The target, 2-hydroxychromene-2-carboxylate isomerase from Nostocales (possibly one domain of it): MPQRIKVYSYSIYHSANSYIGIILAEKSLQGLPVDIERRPIYIPKERGIKVADLQGGNESAAVSLYHKEDCLRWAKKYGIEIRFKELEEFRRWVKRWQEMKFAREELPARAYYAARGSGKEHLLDAAFYRASYVDLLDVNDESVIRKVANDVGLNGDRILELAQDEAAKQAAVEALAEYDQFGCPGVPTWVVEGEKFWGKDRVDWLTEKVKELSLTAP

The starting design, a 63-residue minibinder: SEEERRRIMSSPEYKEFVRESAELLREAEKNGTKDDFIYFLYDILADHAGKDEIVENILEEFR

The two are predicted to dock like this:
């Protein structure tokens, strides 16, 4: 019988490519002997993204437009519901920044790790993406995390409490350290026996690798 | 679209967003978190075609 193949899945909750890619990978790997290990991460403040690295010229604007068109194309092909933020969402989110005590995407990642082992962490994980890309909510908002956790049958107050604890912090730090140790170039990235597959458009290469391993495993 | 982008950027709502964001950026500078706030702006605008222009407009207002 084929041995089950471990697939590490690194992503950030505010990534349209991660949202689409995770769904595509689950669909493409369906029926194969795989264990998908979700590893939500965040970018810590001290990692340092310089302003110059984020700013671009006309090429950057063209790339950003293409990115959105490409995400919409992929989502349409596979029946994935996706919406993008508009000015009113941006205004609400920028005002709330003053109240944030965690790095962007840190709190929902900690909430995932707080839920890990409950048997419902995969539901929470998927619900965070839908909250961000369907309901256009900010998953860094504690009220959103509480509601989403309650909706999937977890205790939202308890999840938020546990997300503050050292165990959830350490799990999120470890996931980022693993991401760095593998040399992941971005998100989403899947890692299978040390080989990296970066982007929603690499899921068929990921699937081919898994099929190859399933046929050659002892 | 380009037409939709131009309409949004000439709107009173957009101009108020730029002004509000610049004020928050000034507060972030006083608190030593300026770069964190700029990163936050790029993060929330990650999927927006005009993100570089929007951030530059905020920086111009900040200056």
């Amino acid at each position: 019988m084929p041995q089950r193949i471990k697939v590490y899945s690194y992503s950030i909750y505010h990534s349209a490519n991660s949202y689409i890619g995770i769904i595509l990978a689950e669909k493409s790997l369906q029926g194969l002997p795989v264990d998908i290990e979700r590893r939500p991460i965040y970018i810590p403040k001290e990692r340092g993204i310089k302003v110059a690295d984020l700013q671009g010229g006309n090429e950057s604007a063209a790339v950003s437009l293409y990115h959105k068109e490409d995400c919409l194309r992929w989502a349409k092909k596979y029946g994935i519901e996706i919406r993008f933020k508009e000015l009113e969402e941006f205004r609400r989110w920028v005002k709330r920044w003053q109240e944030m005590k965690f790095a962007r995407e840190e709190l929902p990642a900690r909430a995932y790790y707080a839920a890990r082992g409950s048997g419902k962490e995969h539901l929470l994980d998927a619900a965070f993406y839908r909250a961000s890309y369907v309901d256009l909510l900010d998953v860094n908002d504690e009220s959103v995390i509480r509601k989403v956790a309650n909706d999937v049958g977890l205790n939202g107050d308890r999840i938020l409490e546990l997300a503050q604890d050292e165990a959830a912090k350490q799990a999120a730090v470890e996931a980022l350290a693993e991401y760095d140790q593998f040399g992941c170039p971005g998100v989403p990235t899947w890692v299978v026996e040390g080989e990296k597959f970066w982007g929603k458009d690499r899921v068929d290469w990921l699937t081919e690798k898994v099929k190859e391993l399933s046929l050659t495993a002892p | 679209s380009e037409e939709e982008r131009r309409r949004i950027m000439s709107s009173p709502e957009y101009k108020e967003f730029v002004r509000e964001s610049a004020e928050l950026l000034r507060e972030a500078e006083k608190n030593g978190t300026k770069d964190d706030f700029i990163y936050f702006l790029y993060d929330i605008l990650a999927d927006h075609a005009g993100k570089d222009e929007i951030v530059e407009n905020i920086l111009e207002e900040f200056r």

The binder's second and third helices and the following loop face a largely helical site. There the target offers a hydrophobic stretch (Leu87, Phe90, Trp93, Val94, Trp97), basic side chains (Lys45, Lys68, Arg91, Arg104) and a loop bearing His14 to Ala16. All structures and effects on binding here are computed, not measured.

Each candidate mutates the template, meaning the best binder so far.

## Candidate 1

Binder Asp43 forms a backbone hydrogen bond with target His14 and a salt bridge with Arg104, but lies near Glu105. Does mutating Asp43 to Ser affect binding?

Prediction: It seems to, and binding improves. Ser43 hydrogen-bonds to target Arg104, probably keeping a useful partner while escaping repulsion from Glu105. This becomes the template.

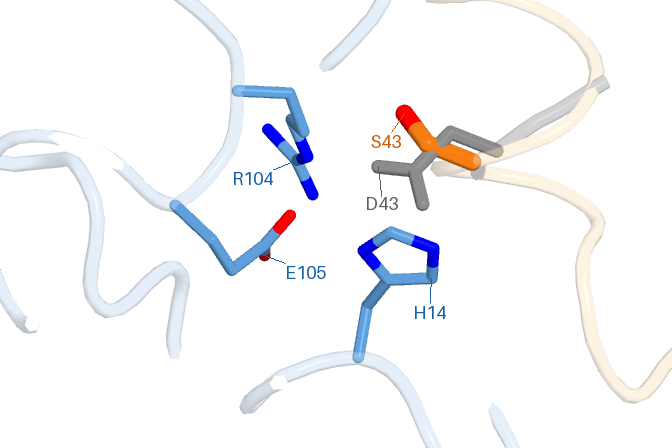
Asp43 to Ser beside target His14, Arg104 and Glu105, with the old side chain gray, the new one orange and target residues blue. Here and below, any dashes link polar atoms that lie close in one sampled model; a bond that most other predictions lack is treated as absent in the text.

## Candidate 2

Binder Phe37 rests on target Val94 and Trp97. Does the Phe37 to Arg variant bind less or more avidly than the template?

Prediction: Far less avidly. The binder cannot be placed reliably, perhaps because a charged side chain suits this hydrophobic patch poorly.

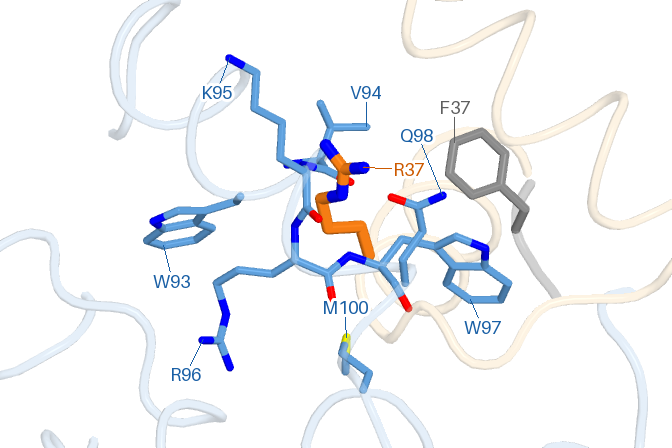
Phe37 to Arg, laid onto the template's pose, near target Trp93, Val94 and Trp97.

## Candidate 3

The mutations are Thr33 to Arg, Asp47 to Glu and His48 to Glu. Thr33 grazes target Trp97. In the binder's loop, Asp47 touches target Phe84 and hydrogen-bonds to Tyr133, while His48 meets target Phe90. Which binds more tightly, candidate or template?

Prediction: The candidate, which becomes the template. Arg33 lies against target Trp97. Glu47 keeps the bond to target Tyr133 and adds one to the backbone of Ala16. Glu48 stays on target Phe90 and forms a salt bridge with Lys68. Longer reach and complementary charge may help, but no mutation can be credited alone.

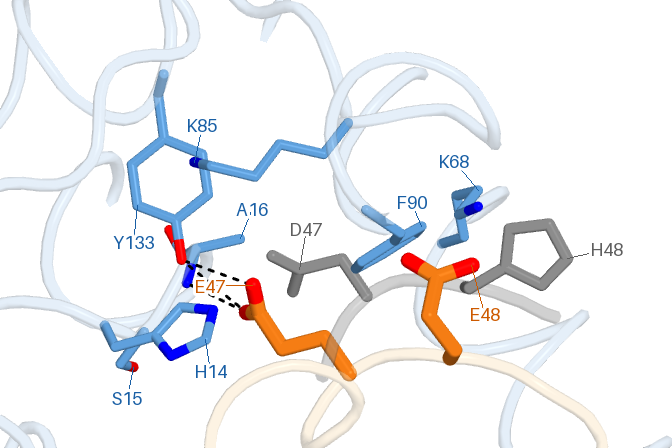
Asp47 to Glu and His48 to Glu, with target Ala16, Lys68, Phe90 and Tyr133.

## Candidate 4

This candidate combines Tyr42 to Gln, Leu45 to Val and Ala49 to Ser. Tyr42 contacts target Ile49 and Leu54, hydrogen-bonding to the latter's backbone. Leu45 touches target Phe90, and Ala49 meets target Ala61, Ser64 and Leu65. How should it rank?

Prediction: Below the template. Gln42 only skims the target, Val45 makes no lasting contact, and Ser49 retains target Ser64 and Leu65. Lost hydrophobic packing is a plausible cause, though the mutations' effects cannot be separated.

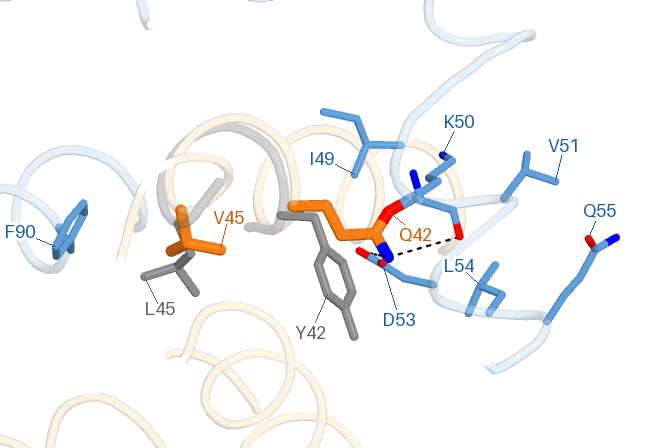
Tyr42 to Gln and Leu45 to Val, with target Ile49, Leu54 and Phe90.

## Candidate 5

In the binder's loop, Ala49 touches target Ala61, Ser64 and Leu65. True or false: Ala49 to Pro would boost affinity?

Prediction: True, affinity goes up. Pro49 touches only target Ser64 and Leu65, so the gain may come from its ring restraining the loop in a favorable shape. The proline joins the template.

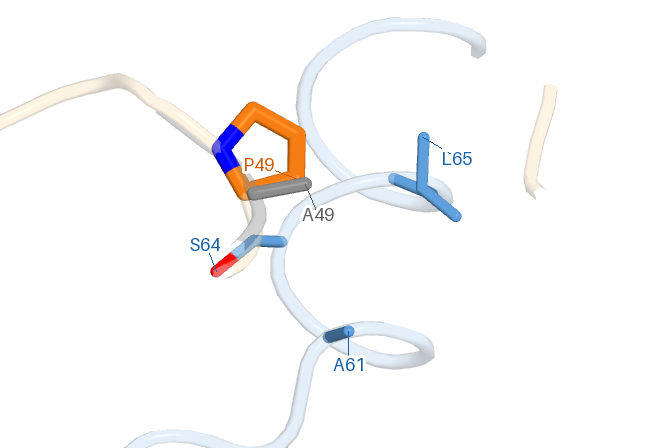
Ala49 to Pro beside target Ala61, Ser64 and Leu65.

## Candidate 6

The mutations are Arg5 to Asp, Phe37 to Ile and Tyr39 to Arg. Arg5 brushes target Ala61, and Phe37 lies on target Trp97. Tyr39 contacts target Lys45 and Ala103 and hydrogen-bonds to the Arg104 backbone. How does binding change?

Prediction: It erodes severely, and no dependable bound arrangement emerges. Losing aromatic rings or bringing positive charge toward target Lys45 and Arg104 could each contribute.

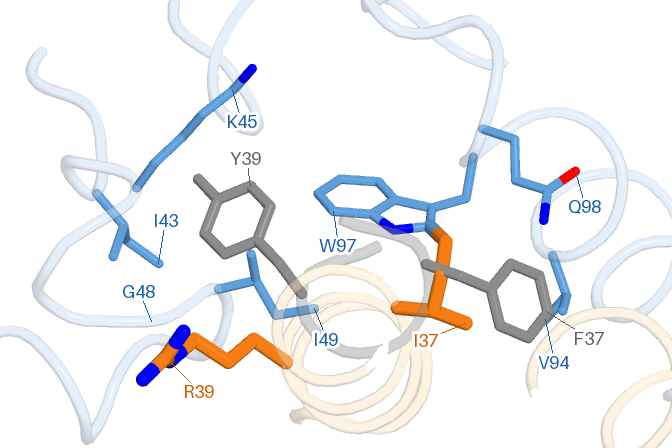
Tyr39 to Arg and Phe37 to Ile, with target Lys45, Val94 and Trp97.

## Candidate 7

Glu20, on the binder's second helix, forms a salt bridge with target Arg91. Does Glu20 to Arg affect binding?

Prediction: It seems to, and binding weakens sharply. The binder's placement becomes uncertain, likely because attraction to target Arg91 turns into repulsion.

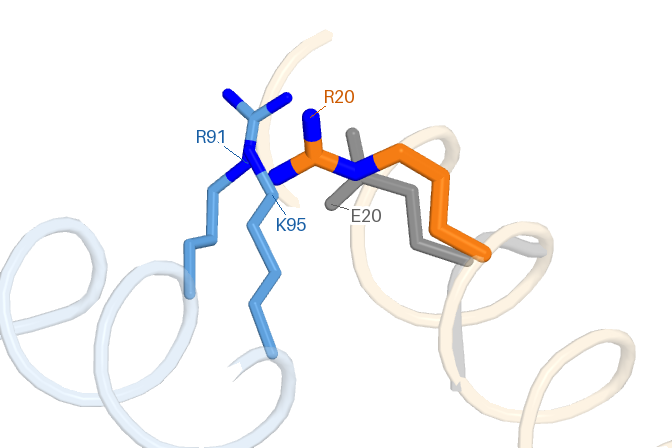
Glu20 to Arg, laid onto the template's pose, near target Arg91 and Lys95.

## Candidate 8

Ile44, on the binder's third helix, nestles against target Phe90 and Trp93. Does the Ile44 to Ala variant bind less or more avidly?

Prediction: Less avidly. Ala44 still meets target Trp93 but loses Phe90, suggesting that a methyl group is too small to span these rings.

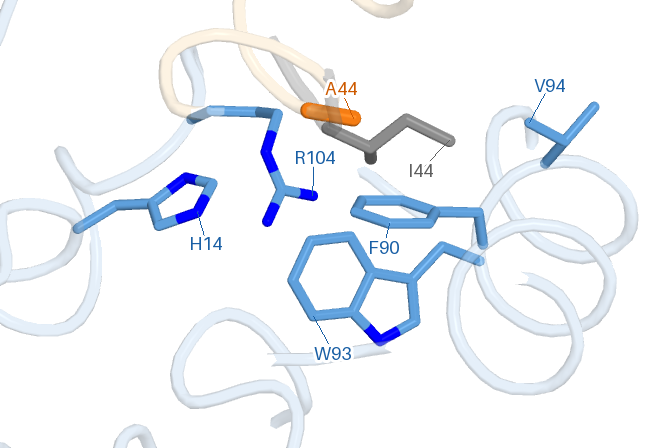
Ile44 to Ala among target Phe90, Trp93 and Val94.

## Candidate 9

Binder Tyr39 touches target Lys45 and Ala103 and bonds to the Arg104 backbone. Which binds more tightly, the Tyr39 to Ile variant or the template?

Prediction: Neither; they look about equivalent. Ile39 contacts target Leu54 instead, and binder Glu27 gains a hydrogen bond to target Gln98. Such gains may offset the losses. The template keeps Tyr39.

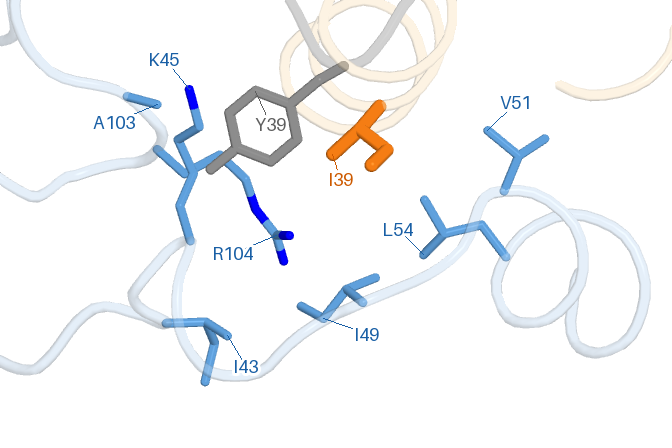
Tyr39 to Ile with target Lys45, Leu54, Ala103 and Arg104.

## Candidate 10

Phe17, on the binder's second helix, spans target Leu87, Phe90, Arg91 and Val94. Where should Phe17 to Val rank?

Prediction: Below the template. Val17 no longer reaches target Val94, and binder Glu16 loses its packing against target Arg91. The larger ring probably covers this surface better.

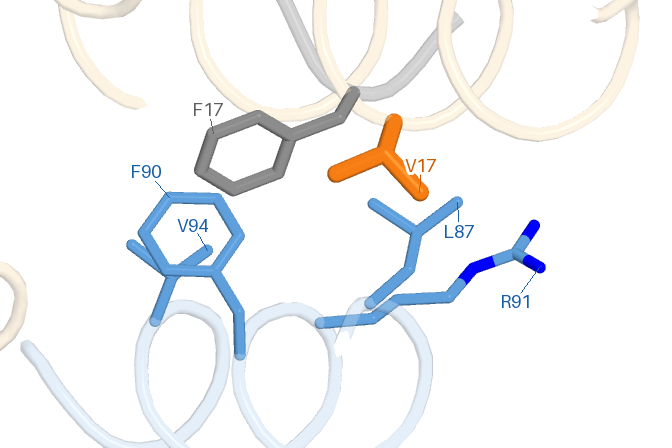
Phe17 to Val against target Leu87, Phe90, Arg91 and Val94.

## Candidate 11

Binder Ile44 contacts target Phe90 and Trp93. True or false: Ile44 to Leu would boost affinity?

Prediction: False; affinity stays roughly level. Leu44 reaches the same rings, which, given the alanine result, suggests that hydrophobic bulk matters more than branching. Ile44 stays.

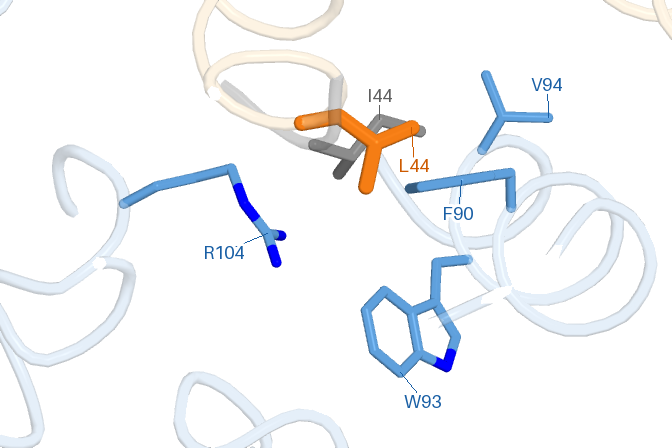
Ile44 to Leu among target Phe90, Trp93, Val94 and Arg104.

## Candidate 12

Binder Pro49 sits against target Ser64 and Leu65. How does Pro49 to Leu change binding?

Prediction: It erodes binding greatly. Leu49 keeps only target Leu65, and binder Tyr39 loses its hold on target Ala103 and Arg104. A more flexible loop may be responsible.

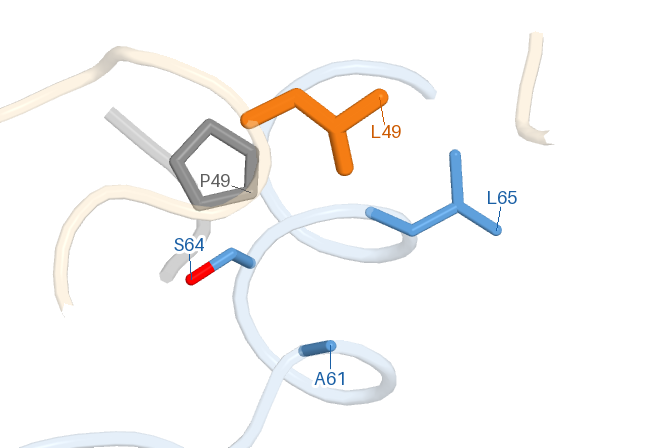
Pro49 to Leu beside target Ala61, Ser64 and Leu65.

## Candidate 13

Phe37, on the binder's third helix, leans on target Trp97. Does Phe37 to Val affect binding?

Prediction: It seems to, and binding is much weaker. Val37 still touches target Trp97, but the binder shifts and its Ala28 loses that tryptophan. Hydrophobic character alone appears insufficient; the ring's size and shape may seat the binder.

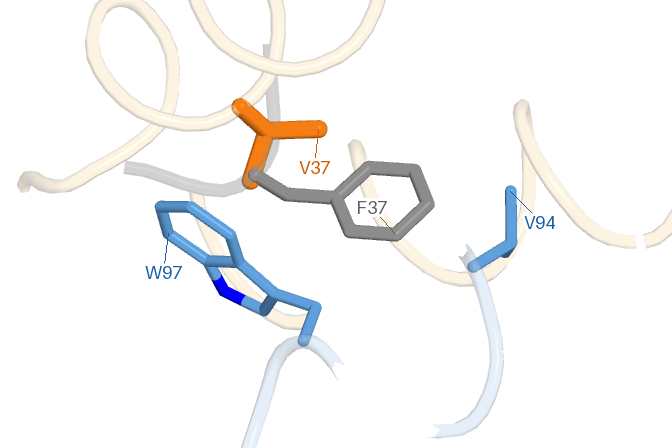
Phe37 to Val with target Val94 and Trp97.

## Candidate 14

Leu24, on the binder's second helix, touches target Val94. Does the Leu24 to Val variant bind less or more avidly?

Prediction: More avidly. Val24 contacts target Trp97 as well as Val94, perhaps because the shorter side chain permits a snugger fit. This becomes the template.

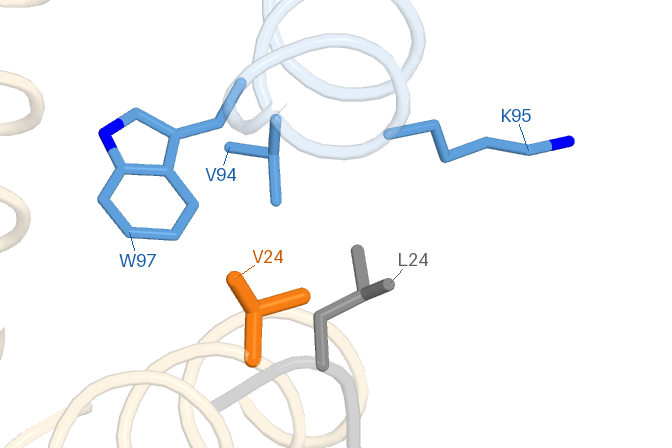
Leu24 to Val near target Val94, Lys95 and Trp97.

## Candidate 15

The mutations are Phe17 to Ile, Phe37 to Leu and Ser43 to Trp. Phe17 covers target Leu87, Phe90, Arg91 and Val94, while Phe37 meets target Val94 and Trp97. Ser43 touches target Arg104 and shares a backbone hydrogen bond with His14. Which binds more tightly, candidate or template?

Prediction: The template, by far. The binder moves, Ile17 and Leu37 miss target Val94, and Trp43 lies against target Lys45, Ala103 and Arg104. The lost phenyl rings, the added bulk at position 43, or both may be responsible.

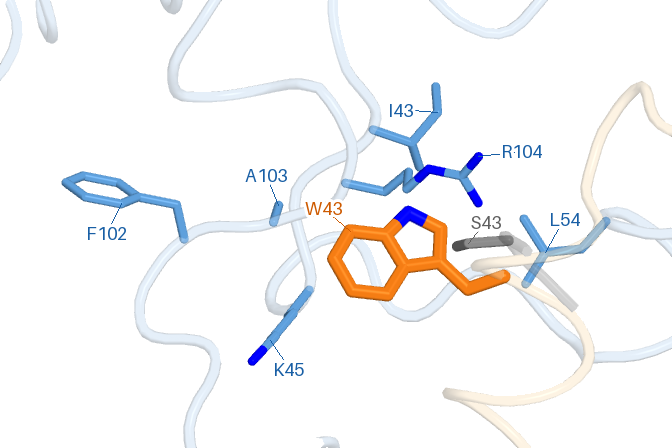
Ser43 to Trp with target Lys45, Ala103 and Arg104.

## Candidate 16

Binder Pro49 rests on target Ser64 and Leu65. How should Pro49 to Tyr rank?

Prediction: Below the template. Tyr49 touches the same residues, so its contacts do not explain the drop. Since the smaller leucine also fares badly, lost loop rigidity seems a better explanation than size alone.

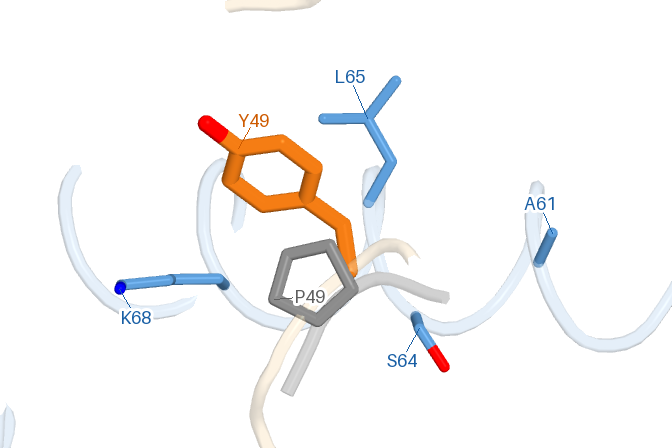
Pro49 to Tyr beside target Ala61, Ser64, Leu65 and Lys68.

## The final design

Candidate 14 is the best overall and is predicted to bind far better than the start. It carries Leu24 to Val, Thr33 to Arg, Asp43 to Ser, Asp47 to Glu, His48 to Glu and Ala49 to Pro.

Its sequence: SEEERRRIMSSPEYKEFVRESAEVLREAEKNGRKDDFIYFLYSILAEEPGKDEIVENILEEFR

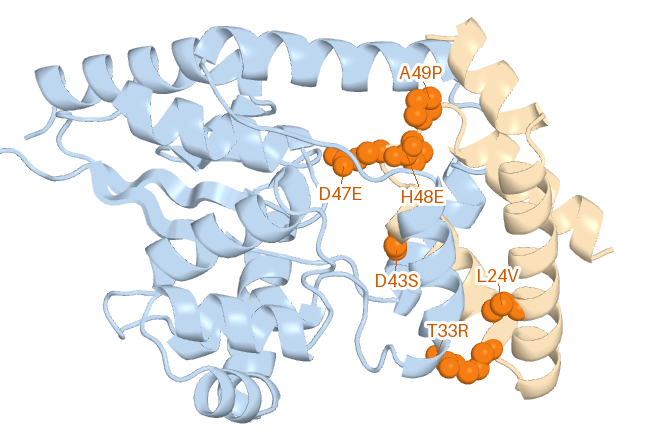
The final complex, with the target pale blue, the binder pale orange and side chains that differ from the start as orange spheres.

## What this target wants

The predictions favor a hydrophobic binder face against the target stretch from Leu87 to Trp97: phenylalanine at binder positions 17 and 37, a compact valine at 24, and isoleucine or leucine at 44. Binder Phe40 also lies in this core, though it is untested.

Around that face, they favor binder Glu20 opposite target Arg91, a small, neutral Ser43 beside target Arg104 and Glu105, and proline at binder position 49. Binder Arg33, Glu47 and Glu48 are favored as a set, while position 39 accepts tyrosine or isoleucine.

In the binder, the predictions argue against replacing Phe37 or Pro49, shrinking Phe17 or Ile44, and reversing the charge at position 20.